How does a small helical protein grip a surface that is partly oily and partly polar? The site on this target, a bacterial member of the glyoxalase/bleomycin resistance/extradiol dioxygenase family, mixes methionines and aromatic rings with amides, a carboxylate and exposed backbone. A binder has to cover the greasy groups while giving the polar ones something in return for the water they lose.

The target sequence: MQLNAYLTFNGSCEAAFTFYHSVLGGELAPFSRFGESPVAVGEEDKNRVMHVTLTFENNVLMGSDSMPGQPLTVGDNISLSLNIPQIMDMEKVFQRMAEGGTVTMPLQDTFWGARFGMLRDRFGVNWMFNCDLN

The starting 91-residue minibinder: DEEEEEEEEFREFLIQLRQFMAKLEQAPHKKRKKLLKKAKKYFKKNKLKKKQRKAAKKLLRRLIKIYRDAGDDELAEIAKEILEIVEEQDN

A model of the two together, with the target as the first chain:
Amino acid sequence: MQLNAYLTFNGSCEAAFTFYHSVLGGELAPFSRFGESPVAVGEEDKNRVMHVTLTFENNVLMGSDSMPGQPLTVGDNISLSLNIPQIMDMEKVFQRMAEGGTVTMPLQDTFWGARFGMLRDRFGVNWMFNCDLN
Amino acid sequence: DEEEEEEEEFREFLIQLRQFMAKLEQAPHKKRKKLLKKAKKYFKKNKLKKKQRKAAKKLLRRLIKIYRDAGDDELAEIAKEILEIVEEQDN
């Protein structure tokens, strides 16, 4: 049994995954778009992302834009958590992910010897970051 | 304002307590001992504010019960030592 995160956006999926790739690295698969599907879509929807995958290290992150004409509600109740082993890498990723977003808990040393922080990125995705300090 | 800053500090401390519990649950036994010892060292060196002490004591009492019910007297004793350190800060 395997679990994968699947993120849905309201037109910003390409921008979001391009950004995540620039921050997290790995391999970004070609975007599959609604205009390439057998379903007819309007000009405004042809470039919306039907599916994308970003693979980085041992992680798989998937995403799409919502179906044409389908409303999307962005909540704050789900978070993605990253454990990053190198402190300098974690601080860089945190700073990059925070650009245009909101820091909901600034990076700080914890009482059990880690560095931890939380943010909501510019696309509305919630993230938690942890680096164990040795 | 000061009240908002104190509420934010308390909220962040509660988040740390929650993350600590998650780490203990996911860690193998050897790492649980190390995590508790790091928390002990931290609380010996750093005085908590009153609201933080109340929340930490509640968590530590739960950990003591969890570890004793599981027969883990070693982890229960470390959690008890941390509780005593936090209780001494009340003076």

All structures and outcomes here are computed, with each replacement's effect inferred from a model of the complex rather than measured.

At the start, the binder's first helix lies across the target's strands and joins the second helix in surrounding the target's loop residues Phe111 and Trp112. Each mutant is built on the best design so far, called the reference, and compared with it. Residues belong to the binder unless marked as the target's.

## Mutant 1: position 15

Which way does binding move with isoleucine 15 to alanine?

Prediction: Downward. Ile15, on the first helix, rests against target Met105 and Met118, whereas alanine reaches only the former. The shorter side chain probably leaves this oily patch poorly covered. Arg11 also loses its hydrogen bond to the backbone of target Thr104. The starting design remains the reference.

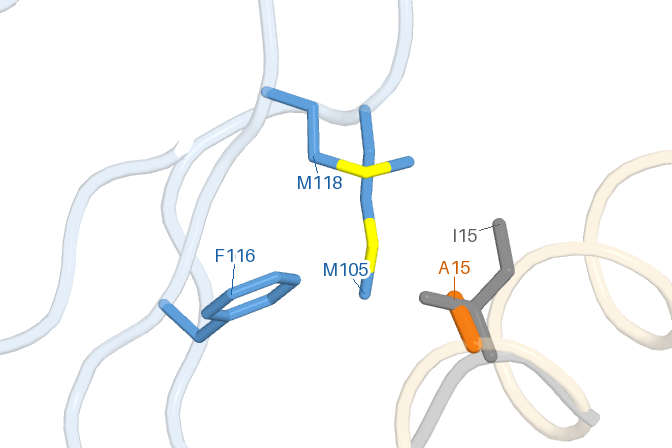
Isoleucine 15 to alanine, with the old side chain in gray, the new one in orange and target Met105, Phe116 and Met118 in blue. Dashes in these pictures mark polar contacts in a single prediction; the text counts only contacts that most of the models share.

## Mutant 2: position 23

Is lysine 23 to glutamine affinity-enhancing, affinity-reducing or neutral?

Prediction: Affinity-reducing. Both side chains lie against target Trp112 from the first helix, but neutral glutamine cannot keep lysine's salt bridge to target Asp132. Lys31 takes over that bridge, apparently without making up the loss, and the replacement is dropped.

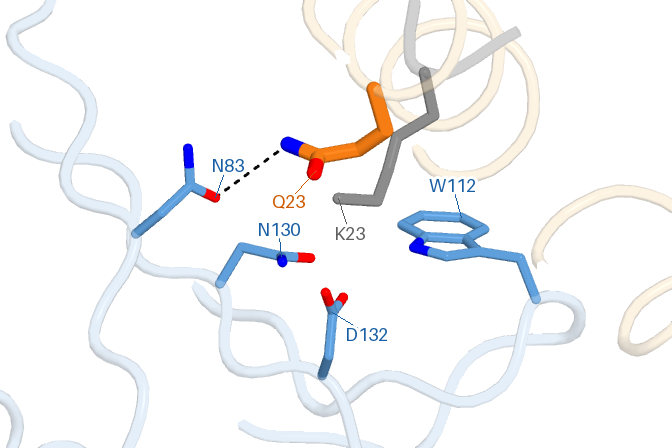
Lysine 23 to glutamine beside target Asn83, Trp112, Asn130 and Asp132.

## Mutant 3: positions 34, 35 and 56

How does a mutant with lysine 34 to arginine, leucine 35 to methionine and alanine 56 to methionine compare with the reference in affinity?

Prediction: It outperforms the reference. Met56 reaches from the third helix to target Phe111, where alanine makes no lasting contact. On the second helix, Met35 keeps leucine's contact with target Trp112, and Arg34 newly grazes target Asn134. The salt bridge to target Asp132 passes from Lys23 to Lys31.

Extra nonpolar cover for the target's phenylalanine is a plausible benefit, though no replacement can be credited alone. All three are carried forward.

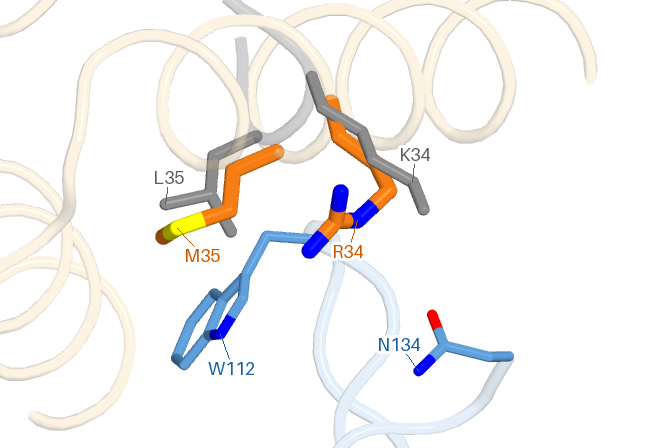
Leucine 35 to methionine and lysine 34 to arginine, with target Trp112 and Asn134.

## Mutant 4: positions 17, 38 and 43

Do leucine 17 to alanine, lysine 38 to arginine and phenylalanine 43 to isoleucine together weaken binding?

Prediction: Yes, they do. Leu17 and Phe43 flank target Phe111 from the first and second helices, but Ala17 hardly reaches it and Ile43 loses touch. Arg38 largely preserves lysine's contacts with target Trp112, Leu133 and Asn134, so a looser pocket around the phenylalanine is the likelier cause. The reference stays.

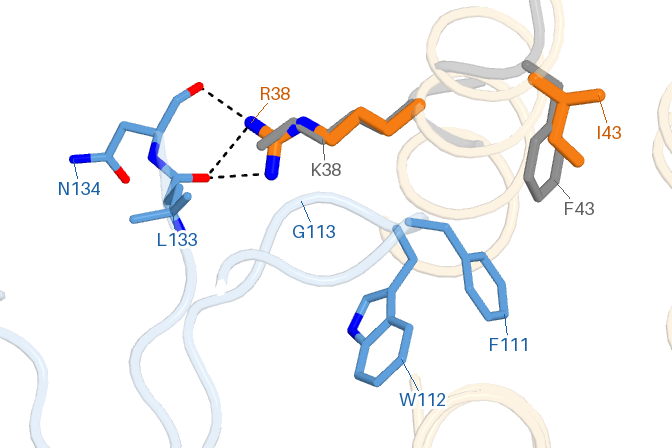
Lysine 38 to arginine and phenylalanine 43 to isoleucine near target Phe111, Trp112, Leu133 and Asn134.

## Mutant 5: position 23

How does lysine 23 to glutamine affect the thermodynamic favourability of binding in the current reference?

Prediction: It goes up. Here Lys23 leans on target Trp112 and Asn130 with no salt bridge to lose. Glutamine stays against the tryptophan and hydrogen-bonds to both residues, although Gln16 gives up its bond to the backbone of target Phe111.

The replacement that hurts in mutant 2 is now kept. With Lys31 already pairing with target Asp132, an amide that can both donate and accept hydrogen bonds may be more useful here than a charge.

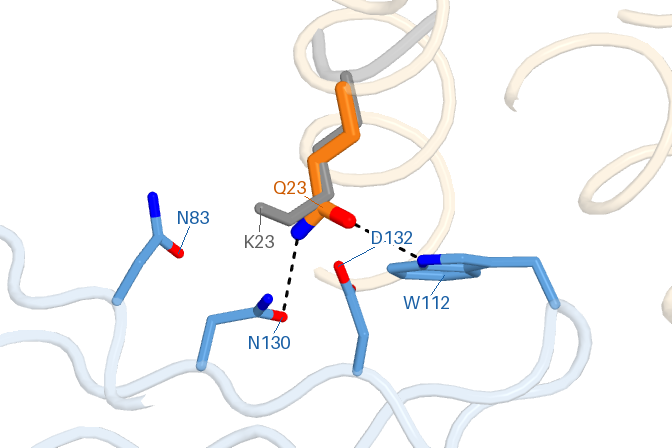
Lysine 23 to glutamine among target Asn83, Trp112, Asn130 and Asp132.

## Mutant 6: positions 2, 15 and 25

Which way does binding move with glutamate 2 to glutamine, isoleucine 15 to alanine and glutamate 25 to aspartate?

Prediction: Downward. Positions 2 and 25 have no lasting target contact before or after, which casts suspicion on Ala15. It only brushes target Met105, Phe116 and Met118. Arg11 also loses its backbone bond, and Gln23 leaves target Trp112 for target Asn83. None of the replacements is kept.

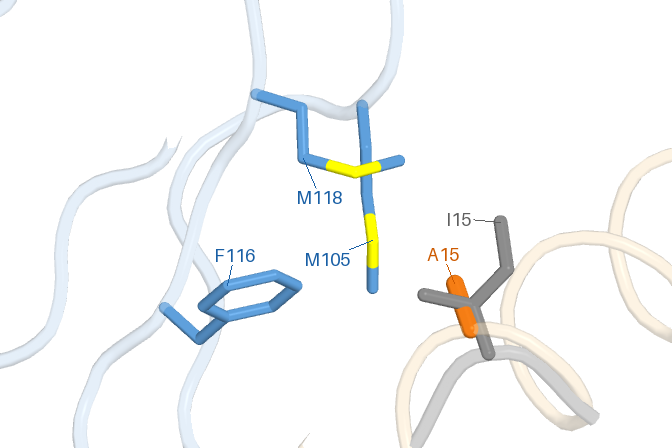
Isoleucine 15 to alanine facing target Met105, Phe116 and Met118.

## Mutant 7: positions 13, 23 and 42

Taken together, are phenylalanine 13 to tyrosine, glutamine 23 to arginine and tyrosine 42 to valine affinity-enhancing, affinity-reducing or neutral?

Prediction: Affinity-reducing. Tyr13 retains little of phenylalanine's contact with target Phe111, though Val42 still meets that ring. Arg23 trades glutamine's hydrogen bonds for a bond to target Asn83, and Arg11 loses its backbone bond. Poorer packing and altered polar pairing could both contribute. The reference is unchanged.

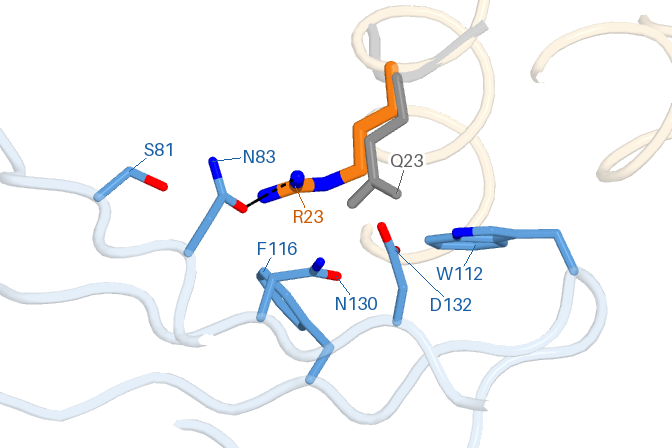
Glutamine 23 to arginine, with target residues including Asn83, Trp112, Asn130 and Asp132.

## Mutant 8: positions 15, 42 and 49

How does affinity compare with the reference after isoleucine 15 to alanine, tyrosine 42 to histidine and lysine 49 to serine?

Prediction: It falls short. Ala15 only skims the target's methionines, a likely cost. His42 keeps contact with target Phe111, and loop position 49 stays out of the interface. Arg11's backbone bond goes, and Gln23 again swaps target Trp112 for target Asn83. The mutant is set aside.

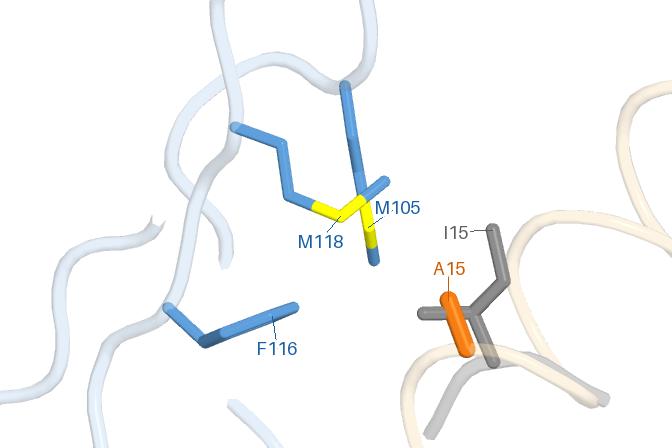
Isoleucine 15 to alanine near target Met105, Phe116 and Met118.

## Mutant 9: positions 17, 52 and 58

Does combining leucine 17 to isoleucine, glutamine 52 to methionine and lysine 58 to alanine weaken binding?

Prediction: Yes, it does. Ile17 still sits against target Phe111, and the third-helix positions 52 and 58 engage the target in neither form. Elsewhere, Gln16 regains its backbone bond, but Ile15 parts from target Met118, and hydrogen bonds to target Thr104 and Trp112 disappear. Contacts at the replaced positions do not explain the decline. The reference stands.

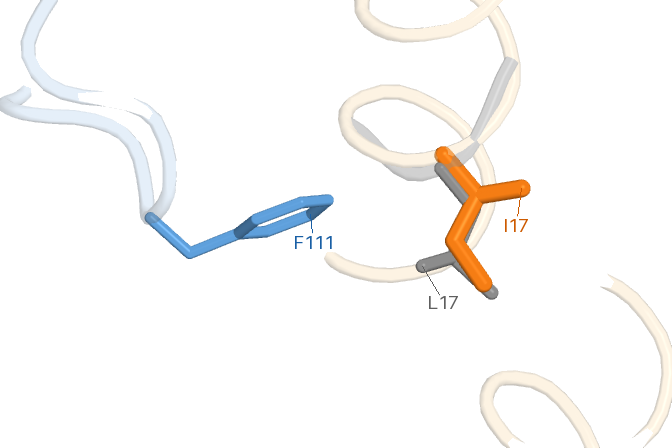
Leucine 17 to isoleucine beside target Phe111.

## Mutant 10: positions 11, 12 and 35

What happens to the favourability of binding with arginine 11 to glutamate, glutamate 12 to threonine and methionine 35 to phenylalanine?

Prediction: It goes down sharply. Glutamate cannot donate arginine's hydrogen bond to the backbone of target Thr104. The shorter Thr12 still touches target Met105 but no longer bonds to target Gln108. Phe35 lies against target Trp112 and Asp132, while Gln23 loses its bond to that tryptophan. Stripping polar anchors from the first helix probably accounts for much of the fall, and nothing is kept.

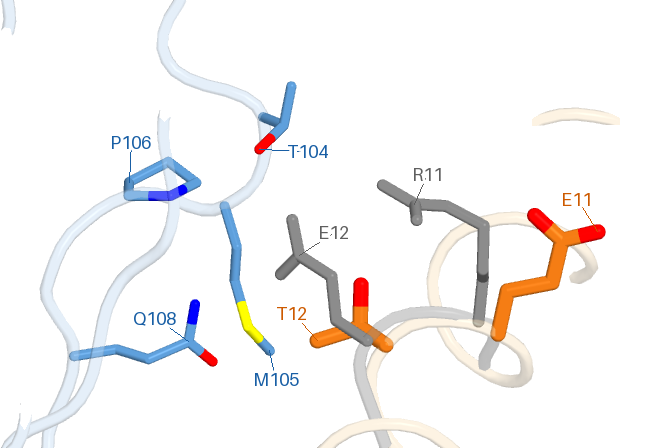
Glutamate 12 to threonine and arginine 11 to glutamate, with target Thr104, Met105, Pro106 and Gln108.

## Mutant 11: position 42

In which direction does tyrosine 42 to histidine move binding?

Prediction: Downward. Histidine still meets target Phe111 from the second helix, but its smaller, more polar ring may cover it less well. Farther away, Arg11 loses its backbone bond and Gln23 comes off target Trp112, suggesting a shift in how the binder sits. Tyr42 stays.

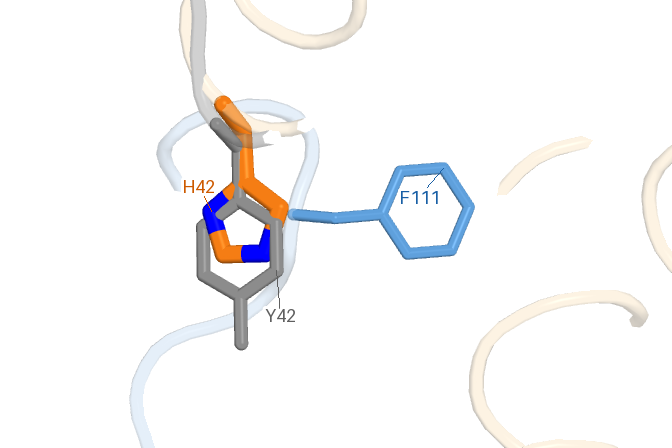
Tyrosine 42 to histidine next to target Phe111.

## Mutant 12: positions 11, 23 and 31

Is the combination of arginine 11 to alanine, glutamine 23 to methionine and lysine 31 to arginine affinity-enhancing, affinity-reducing or neutral?

Prediction: Strongly affinity-reducing. The nonpolar Ala11 and Met23 forfeit the hydrogen bonds to target Thr104, Trp112 and Asn130. Arg31, though still positive, merely grazes target Asp132 in place of a salt bridge. Ile15 also slips off target Met118, and Gln16 off target Phe111. The losses probably add up, and the mutant is discarded.

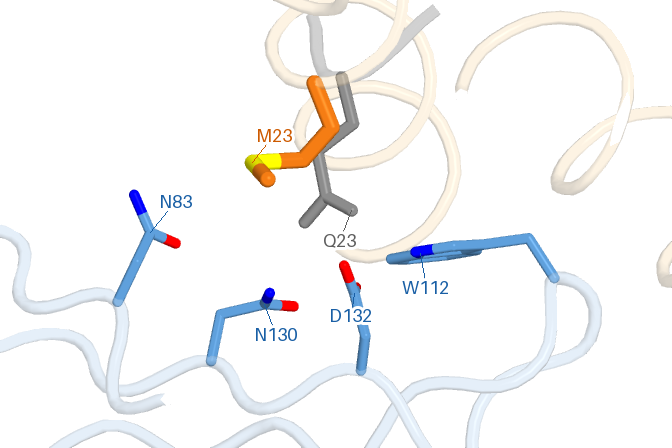
Glutamine 23 to methionine among target Asn83, Trp112, Asn130 and Asp132.

## Mutant 13: positions 11, 15 and 20

How does a mutant with arginine 11 to isoleucine, isoleucine 15 to methionine and phenylalanine 20 to tyrosine compare in affinity?

Prediction: It falls far short of the reference. Met15 still spans the target's methionines, and Tyr20 still contacts target Phe111 and Trp112. However, Ile11 loses arginine's backbone bond, Glu12 lets go of target Gln108, and Gln16 lifts off target Thr110 and Phe111, while Gln23 gains a bond to target Asn83. The missing arginine may be responsible, as may a new hydroxyl in nonpolar surroundings. The reference holds.

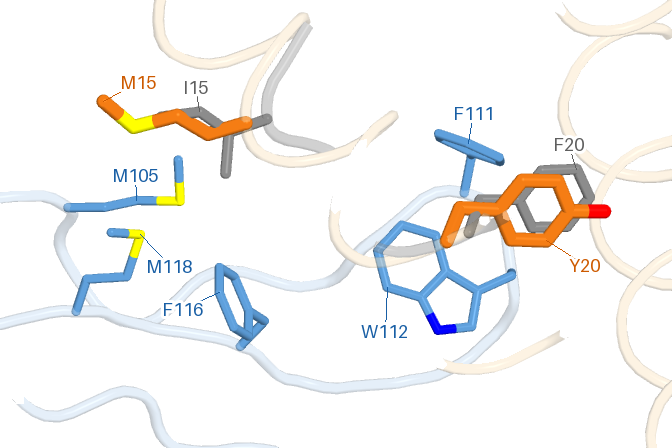
Isoleucine 15 to methionine and phenylalanine 20 to tyrosine, with target Met105, Phe111, Trp112, Phe116 and Met118.

## Mutant 14: positions 15, 35 and 43

Do isoleucine 15 to asparagine, methionine 35 to leucine and phenylalanine 43 to leucine weaken binding?

Prediction: Yes, greatly. Asn15 keeps target Met118 but loses target Met105, and its amide is probably a poor match for that oily patch. Leu43 no longer reaches target Phe111, while Leu35 maintains contact with target Trp112. Arg11's backbone bond breaks, and Gln23 turns from the tryptophan to target Asn83. All three replacements are dropped.

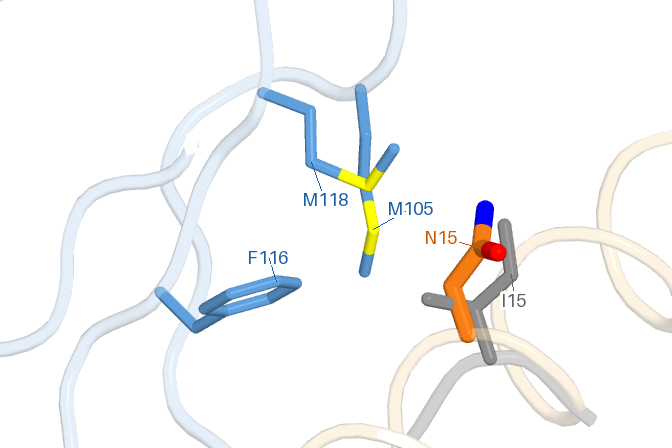
Isoleucine 15 to asparagine facing target Met105, Phe116 and Met118.

## Mutant 15: position 15

How does isoleucine 15 to alanine alone affect the favourability of binding in the current reference?

Prediction: It goes down. As in mutant 1, alanine keeps target Met105 and loses target Met118. This time no other contact changes, which strengthens the inference that isoleucine's nonpolar bulk matters in itself. Ile15 stays.

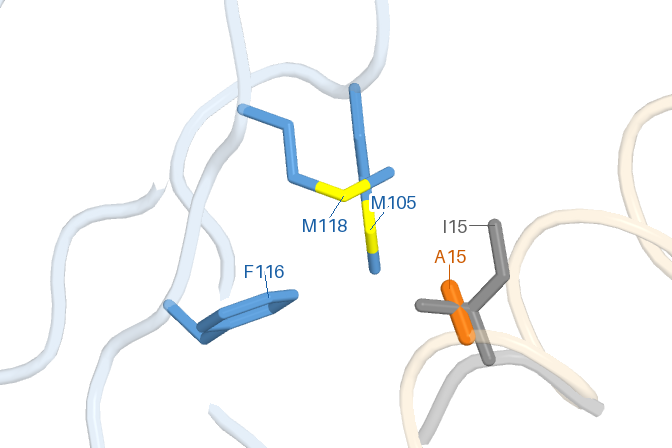
Isoleucine 15 to alanine beside target Met105, Phe116 and Met118.

## Mutant 16: position 17

Which way does binding move with leucine 17 to isoleucine alone?

Prediction: It stays about flat. Both isomers offer target Phe111 a similar greasy surface, and Gln16 recovers its bond to that residue's backbone. The decline in mutant 9 therefore seems to involve its other replacements, alone or in combination with this one. The reference keeps Leu17.

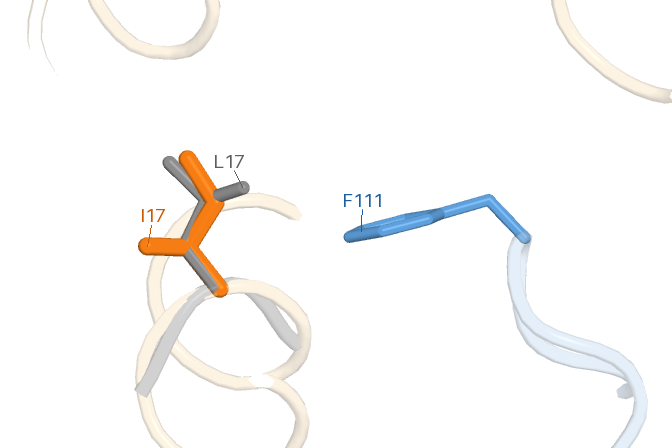
Leucine 17 to isoleucine near target Phe111.

## Mutant 17: positions 13, 15 and 20

Are phenylalanine 13 to leucine, isoleucine 15 to glycine and phenylalanine 20 to isoleucine jointly affinity-enhancing, affinity-reducing or neutral?

Prediction: Strongly affinity-reducing. In the reference, these residues cover target Phe111, Trp112, Met105 and Met118. The mutant cannot be placed reliably on the target, so its contacts are unknown. Smaller side chains and glycine's tendency to destabilize helices are reasonable suspects. Nothing carries forward.

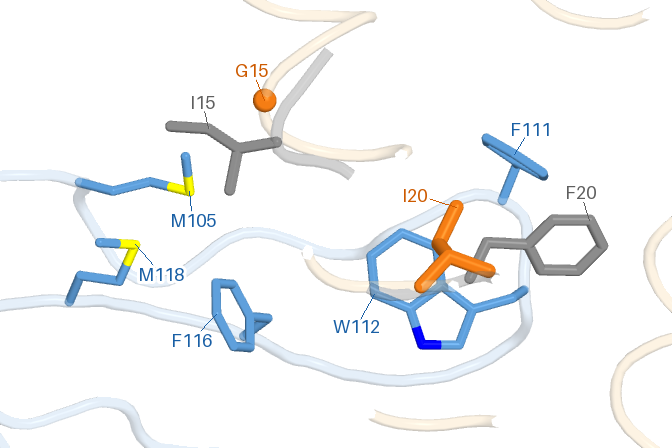
Phenylalanine 20 to isoleucine and isoleucine 15 to glycine, with target Met105, Phe111, Trp112, Phe116 and Met118.

## Mutant 18: position 33

How does lysine 33 to arginine compare with the reference in affinity?

Prediction: It matches the reference closely. This second-helix position keeps its positive charge, and neither side chain settles against the target, so the interface presumably feels little difference. Lys33 is retained.

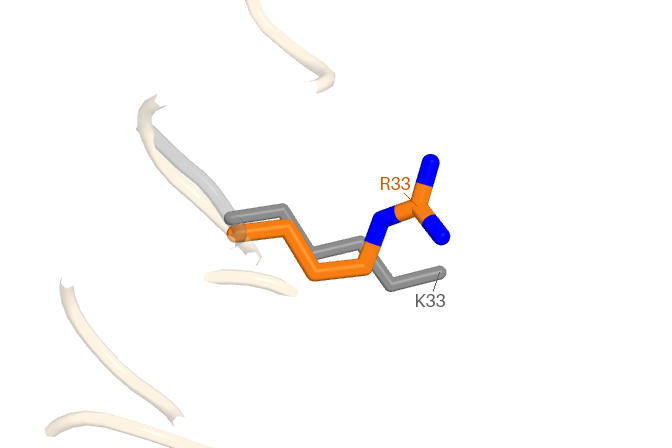
Lysine 33 to arginine, with no target residue near enough to draw.

## Mutant 19: position 54

Does lysine 54 to valine weaken binding?

Prediction: No, binding looks unaffected. A charge is removed from the third helix, but neither residue makes lasting contact with the target. Gln16 regains its bond to the backbone of target Phe111 without evident benefit, and the reference keeps Lys54.

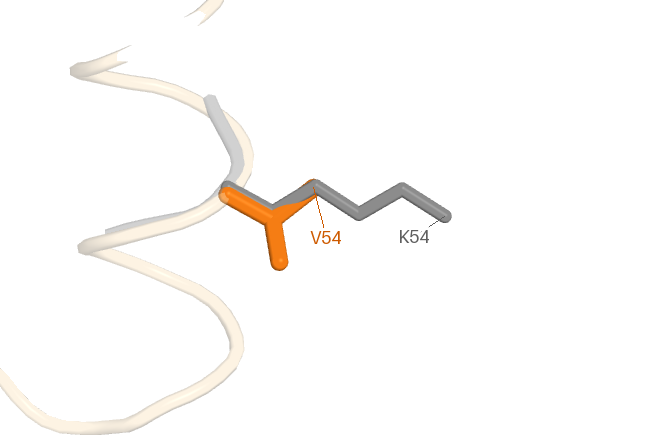
Lysine 54 to valine, with no target residue close enough to show.

## What this target wants

The best design is mutant 5, which carries lysine 23 to glutamine, lysine 34 to arginine, leucine 35 to methionine and alanine 56 to methionine. It is predicted to bind far better than the start, with a confidently modelled interface.

Its sequence: DEEEEEEEEFREFLIQLRQFMAQLEQAPHKKRKRMLKKAKKYFKKNKLKKKQRKAMKKLLRRLIKIYRDAGDDELAEIAKEILEIVEEQDN

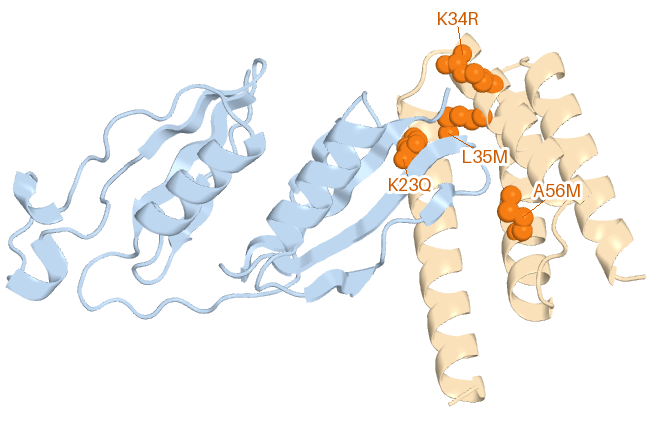
The final complex, with the target in pale blue, the binder in pale orange and side chains that differ from the start as orange spheres.

The predictions favor a well-filled nonpolar pocket around the target's aromatic loop. Phe13, Leu17, Phe20, Ala39, Tyr42, Phe43 and Met56 surround target Phe111, while Gln16, Gln19, Phe20, Met35 and Lys38 line target Trp112. Position 17 tolerates isoleucine, and position 42 prefers tyrosine to histidine. Over the strands, position 15 does best with isoleucine, which is large and greasy enough to span target Met105 and Met118.

Around that core, they favor matched polar partners: Arg11 for the backbone of target Thr104, Glu12 and Gln16 for target Gln108, and Lys31 for target Asp132. Glutamine at 23 suits target Trp112 and Asn130, but helps only once mutant 3's replacements are in place.

The clearest thing to avoid is shrinking Ile15. Mutants that replace Arg11 or the pocket's phenylalanines also fare poorly, although those replacements always come with others. The single swaps away from the interface, at positions 33 and 54, leave predicted binding about where it is.